Nanobody variants against a bacterial DUF1934 protein

The target was a bacterial protein containing a DUF1934 domain. Its binding site lay mainly on beta strands rich in leucine, methionine and tyrosine, bordered by loops and a short helix. All structures and binding outcomes were computed, and none was checked by experiment.

Target sequence: MKEDYLITIHGTMEQDGESDSVKLMTRGSFVKRNGSFFISYKETEATGYAGCVTTVKVEDSHKVSMLRFGPAPSQLVIEKGRRHVCHYETGHGSLSLGVAADEIHSRLSDEGGTVRFSYLLDMETAAVSRNIVKITVKPAN

Starting binder, a 115-residue nanobody: QLQLVESGGGLVQAGGSMRLSCAASRKIRYSMVHWHRQAPGKQRELVAKILGDTTDYADSVKGRFTISRDNTKNTVYLQMNSLKVEDTAVYYCAAFDLLRGYDYWGQGTQVTVSS

Predicted complex (target, then binder):
Amino acid sequence: MKEDYLITIHGTMEQDGESDSVKLMTRGSFVKRNGSFFISYKETEATGYAGCVTTVKVEDSHKVSMLRFGPAPSQLVIEKGRRHVCHYETGHGSLSLGVAADEIHSRLSDEGGTVRFSYLLDMETAAVSRNIVKITVKPAN
Amino acid sequence: QLQLVESGGGLVQAGGSMRLSCAASRKIRYSMVHWHRQAPGKQRELVAKILGDTTDYADSVKGRFTISRDNTKNTVYLQMNSLKVEDTAVYYCAAFDLLRGYDYWGQGTQVTVSS
Repeated sequence: MKEDYLITIHGTMEQDGESDSVKLMTRGSFVKRNGSFFISYKETEATGYAGCVTTVKVEDSHKVSMLRFGPAPSQLVIEKGRRHVCHYETGHGSLSLGVAADEIHSRLSDEGGTVRFSYLLDMETAAVSRNIVKITVKPAN
Repeated sequence: QLQLVESGGGLVQAGGSMRLSCAASRKIRYSMVHWHRQAPGKQRELVAKILGDTTDYADSVKGRFTISRDNTKNTVYLQMNSLKVEDTAVYYCAAFDLLRGYDYWGQGTQVTVSS
């Protein structure tokens, strides 16, 4: 994997009028293929997922897929107008969450840019949290 | 890094009750927290999970086990009632950071149910 890009990820989780945020800055790859953008980066030992690779696939402002590759694979699909069930593979079993897209706004080009998306998490039909993610991609010097 | 420490395990007679605790080193309010168990020679299985105030249980423990959380103490509990010999296992607490997609596991606590 070529790590020619600086990738900044800001995530916010909102629940019961409270919120918490996380920021990750890492190096990774960024490619356009078949009309979709792919943002990939390696996980580290500091996160507990050393050996895993996370890929974010952005399909216009319609669908975002977050895929973790390695010992604990997972797939999170955020799609306008369709609820998905996400299965987290933990190496010890699978956990299931419902995911419903709220907003997706992509301003990515061949040279980088920004994608922002938000979604609701549920267990069955009860909404649990709202998540907001902003990913910024730029060439690394 | 998030650290999880289980406690409260031990020996109990069938039909008895026990409460497990999972203490976290930092805020877990925004994590999905779950309990797994692993009996000797068997695969680890999900027992219960909690995200916010929403809970879910494996069929084998529904009506007998209750998962709960205290966000001010950063602690999740598993109340186990009407225990059976089949509940004998090492019980593990885990937390998923849903923003990063990472999971963290405790070291486990032994529960032994005698007939």

Residues were numbered sequentially along each chain, without an antibody numbering scheme. Each candidate was built on the template, meaning the best design so far, and compared with it.

The first candidate carried T54R in CDR2, where the threonine rested against target M123. Predicted binding was a tie with the template, which was kept. The arginine retained that contact and formed a salt bridge with target E124, possibly too exposed to water to be worth much.

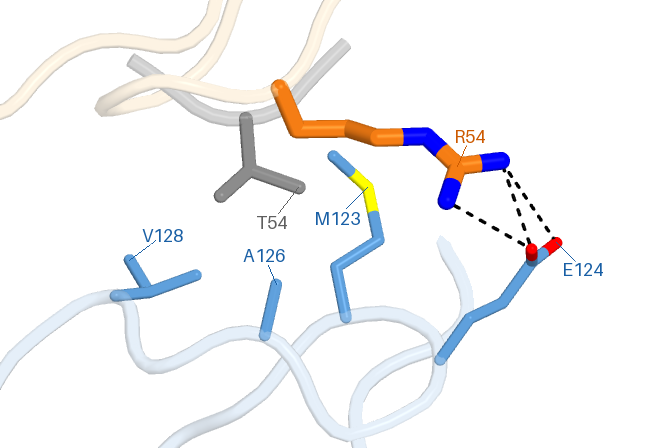
T54R near target M123, E124 and V128, with the old side chain gray, the new one orange and target residues blue. These views use one predicted model apiece and draw its polar contacts as dashes; the text follows the consensus of the predictions, so the two can differ.

I50Q replaced a CDR2 isoleucine that had no steady contact with the target. It produced looser predicted binding than the template and was set aside. The candidate could not be placed reliably on the target, so no contacts were available to explain the loss.

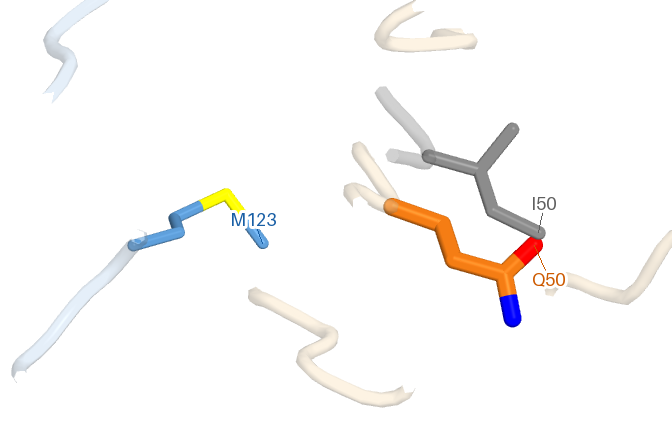
I50Q beside target M123.

D103E lengthened a CDR3 aspartate that hydrogen-bonded to target Y49. Its influence on modelled binding was about neutral, and it was not adopted. The glutamate bonded to the backbone of target G91 instead, while binder L98 lost contact with target M13. Trading one polar contact for another apparently gained nothing.

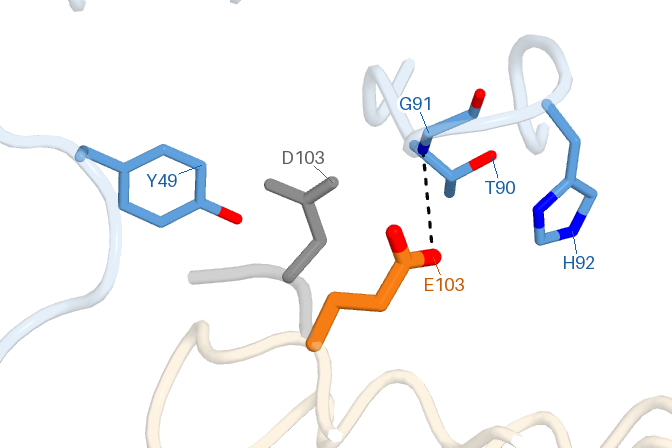
D103E among target Y49, T90, G91 and H92.

M32R altered a CDR1 methionine that lay against target L95 and L97. The computed outcome was negative for binding, and the methionine stayed. No dependable pose emerged, but placing a charge against two leucines would plausibly be costly.

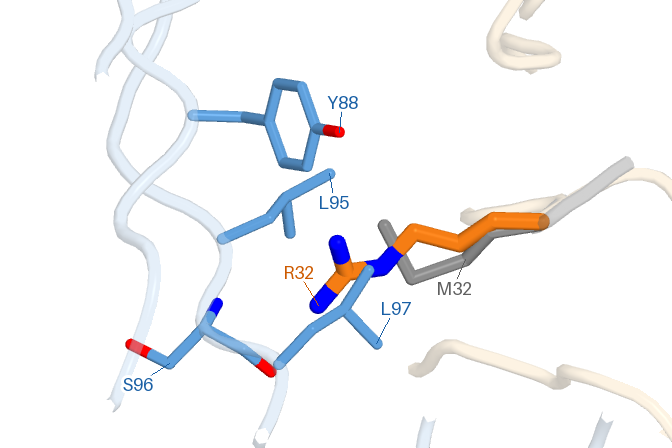
M32R laid onto the earlier design's pose, near target Y88, L95 and L97.

L98Q/D103F changed two CDR3 residues: the leucine touched target M13, L97 and L121, and the aspartate bonded to target Y49. There was reason to expect stronger binding, and this candidate became the template. In a shifted pose, Q98 touched target M13 and N131 and made a backbone hydrogen bond to target Y119. F103 bonded through its backbone to target Y49 and set its ring against target Y88, L95 and L97, while binder K27 gained a salt bridge to target D20. Covering hydrophobic surface in place of presenting an acid may have helped, though neither mutation was tried alone.

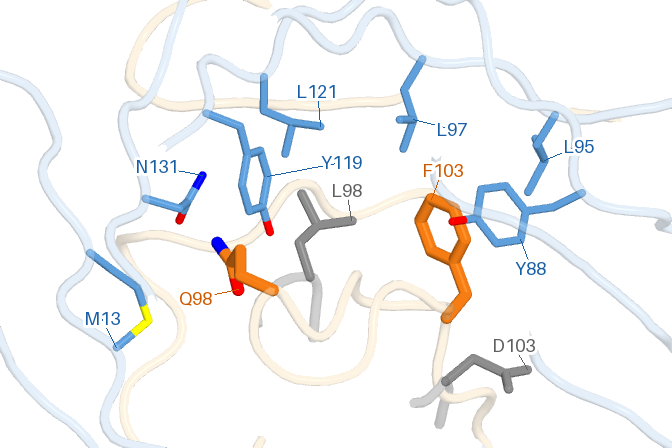
L98Q/D103F with target M13, Y88, L95, L97, Y119 and N131.

L99N/F103W replaced a CDR3 leucine lying on target G11 and V22, along with the phenylalanine on target Y88, L95 and L97. Per the model, the pair probably did not alter affinity, and the template stood. N99 touched target M13 and V22, and W103 kept the same partners as the phenylalanine. The larger ring seemed to add little, although opposing effects of the two mutations could have cancelled.

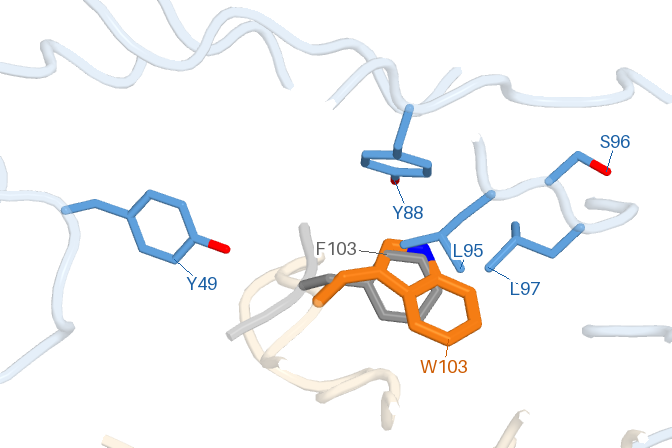
F103W with target Y49, Y88, L95 and L97.

R29N removed a CDR1 arginine that formed a salt bridge with target E18. The advantage in predicted binding went to the template. The asparagine only grazed target Q15 and E18, suggesting that a short, neutral side chain could not match arginine's reach and charge at this acidic edge.

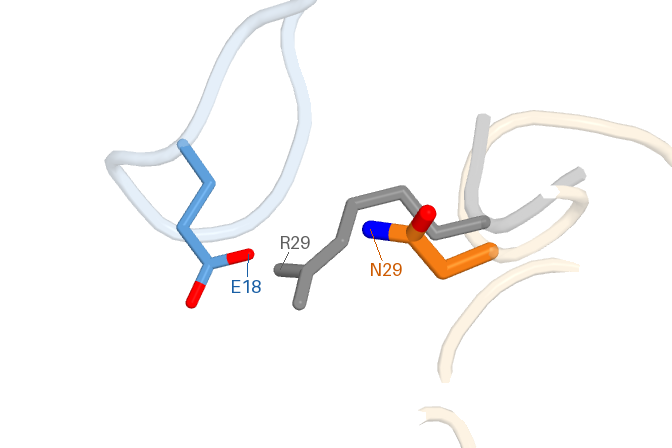
R29N beside target E18.

I50W enlarged the CDR2 isoleucine, which in this template just brushed target M123. It produced looser modelled binding and was dropped. The tryptophan found no lasting contact, and the pose moved, with binder M32 exchanging target L97 for L95 and binder H34 losing target L95. The added bulk may have acted indirectly, by displacing nearby parts of the binder.

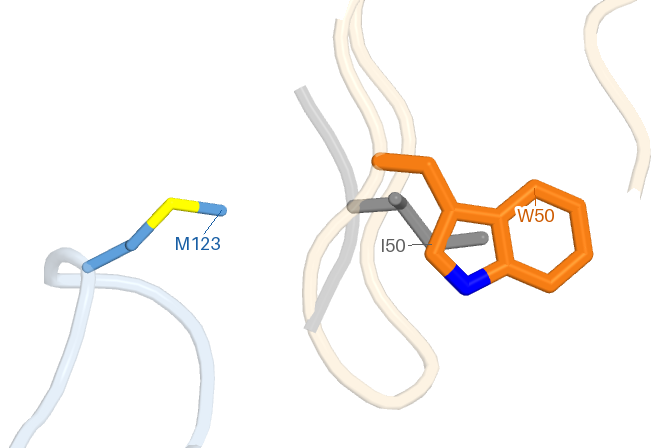
I50W beside target M123.

Y30N replaced a CDR1 tyrosine that spread across target M13, E14, Q15, E18, S19 and D20 and hydrogen-bonded to the S19 backbone. The mutation was predicted to disfavor binding and was not kept. The asparagine reached only target M13, so the loss of the ring's broad coverage and its hydrogen bond was the likely cause.

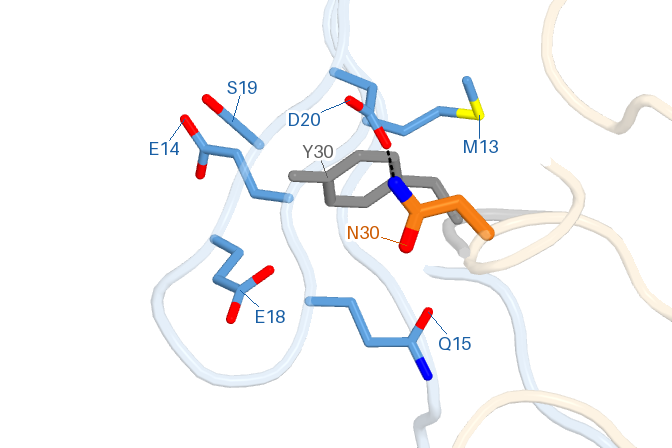
Y30N with target M13, Q15, E18, S19 and D20.

F103L exchanged the CDR3 ring on target Y88, L95 and L97 for a smaller, branched side chain. The computed outcome was positive for binding, making this candidate the template. The leucine kept the backbone bond to target Y49 and settled against target T90. As the pose shifted, binder R29 gained a backbone hydrogen bond to target Q15, and binder Q98 and L99 reached target L121 and N131, respectively. A more compact hydrophobic residue may have let the loops seat better.

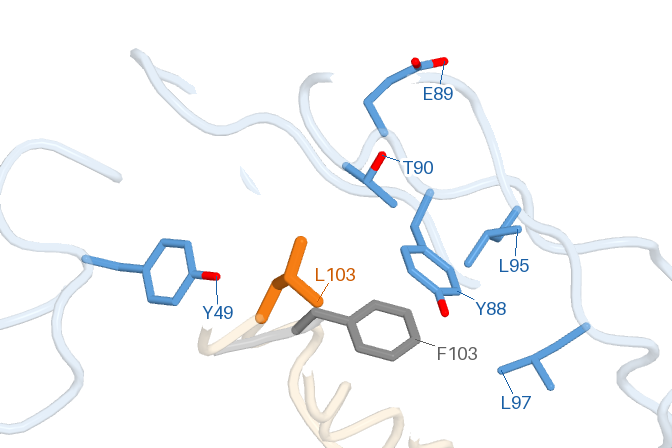
F103L among target Y49, Y88, T90, L95 and L97.

T54F put a ring in place of the CDR2 threonine, which now touched target M123 and T125. Binding was expected to be neither stronger nor weaker, so the threonine remained. The phenylalanine lay against target T125 and V128. Together with T54R, this suggested a tolerant position at the rim of the interface.

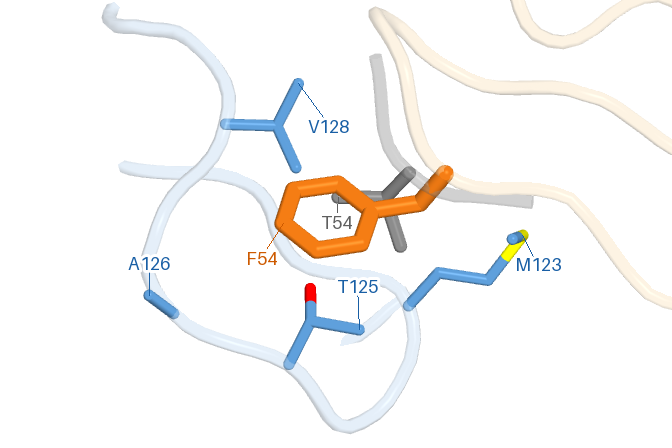
T54F near target M123, T125 and V128.

K27R/L103G changed a CDR1 lysine that only skimmed target D20 and removed the CDR3 side chain resting on target T90. Per the model, the pair probably lowered affinity by a wide margin, and it was discarded. R27 formed a salt bridge with target D20 and G103 kept the backbone bond to target Y49, but binder Y102 lost its hold on target E43. Glycine's missing side chain and greater flexibility could have loosened CDR3, although its effect was not separated from that of K27R.

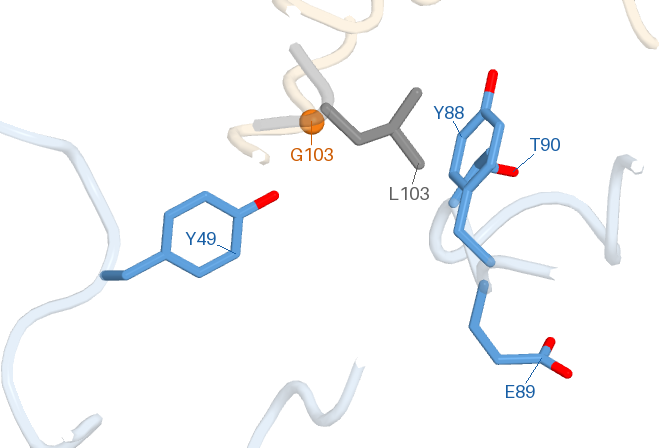
L103G with target Y49, Y88 and T90.

I50Q was tried again on the current template, where the isoleucine once more had no steady target contact. Predicted binding gave a large advantage to the candidate, which became the template. The glutamine itself scarcely reached target M123, but binder R44 and Q98 gained hydrogen bonds to target H92 and N131, respectively. Its own contacts did not explain so large a gain. Since the same mutation had fared worse in the starting design, its effect apparently depended on the residues at binder positions 98 and 103, perhaps through the altered pose.

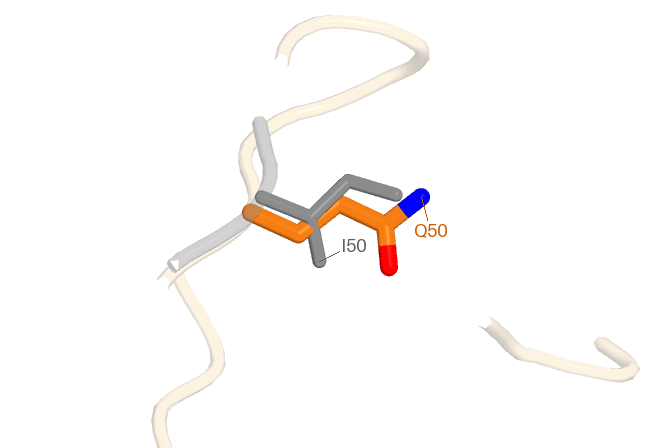
I50Q, with no target residue close enough to be drawn.

K49I/F96T replaced a CDR2 lysine lying against target M123 and a CDR3 phenylalanine on target Y88 and L97. It produced far looser predicted binding than the template and was not carried forward. I49 touched target L95 instead of M123, and T96 retained only target Y88. Thinner coverage of the hydrophobic center was a plausible cause, but either mutation could have contributed.

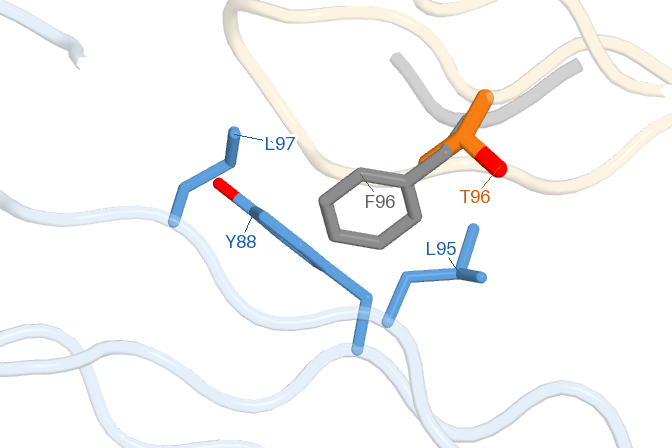
F96T with target Y88, L95 and L97.

Y30S/H34V altered two CDR1 residues. The tyrosine covered target M13, Q15, S19 and D20, hydrogen-bonding to the last two, and the histidine leaned on target L95. The pair strongly disfavored binding in the model, and the template was retained. S30 held only target D20, and V34 hardly reached target L95. Both smaller side chains probably left surface uncovered, in line with Y30N, though their shares of the loss were unknown.

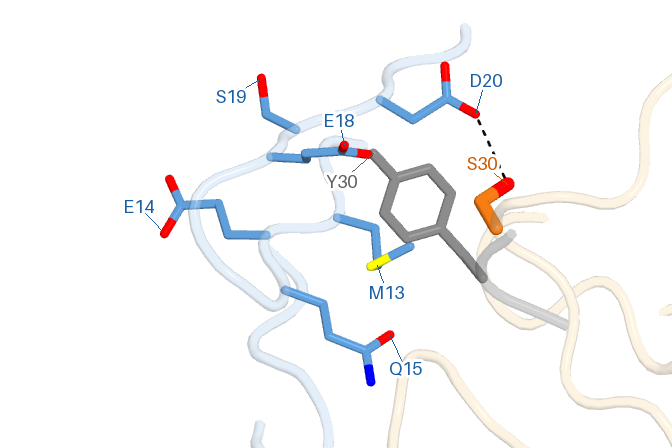
Y30S with target M13, Q15, S19 and D20.

The best design overall carried I50Q/L98Q/D103L relative to the start. Its predicted binding was far better, and its interface was modelled with confidence.

Final sequence: QLQLVESGGGLVQAGGSMRLSCAASRKIRYSMVHWHRQAPGKQRELVAKQLGDTTDYADSVKGRFTISRDNTKNTVYLQMNSLKVEDTAVYYCAAFDQLRGYLYWGQGTQVTVSS

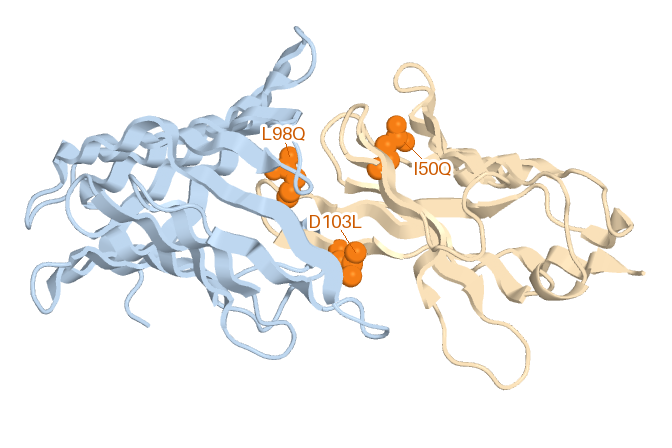
The whole final complex, with the target pale blue, the binder pale orange and the side chains that differ from the start as orange spheres.

Taken together, the predictions favored a binder that covered target Y88, T90, L95 and L97 with mostly nonpolar side chains, supplied here by M32, H34, F96 and L103. At binder position 103, leucine did better than phenylalanine. Along the target's acidic edge, they favored a tyrosine at binder position 30 for broad packing and hydrogen bonds, and a long, basic arginine at 29. Binder Q98 linked target L97, L121 and N131, though its benefit was never isolated, and binder K49 and L51 covered target M123. Glutamine at binder position 50 was favored only once Q98 and L103 were present, while position 54 accepted arginine or phenylalanine without gain. The changes to avoid, by these predictions, were arginine at binder position 32, tryptophan at 50, short side chains at 29 or 30, and the pairs that put valine at 34, threonine at 96 or glycine at 103.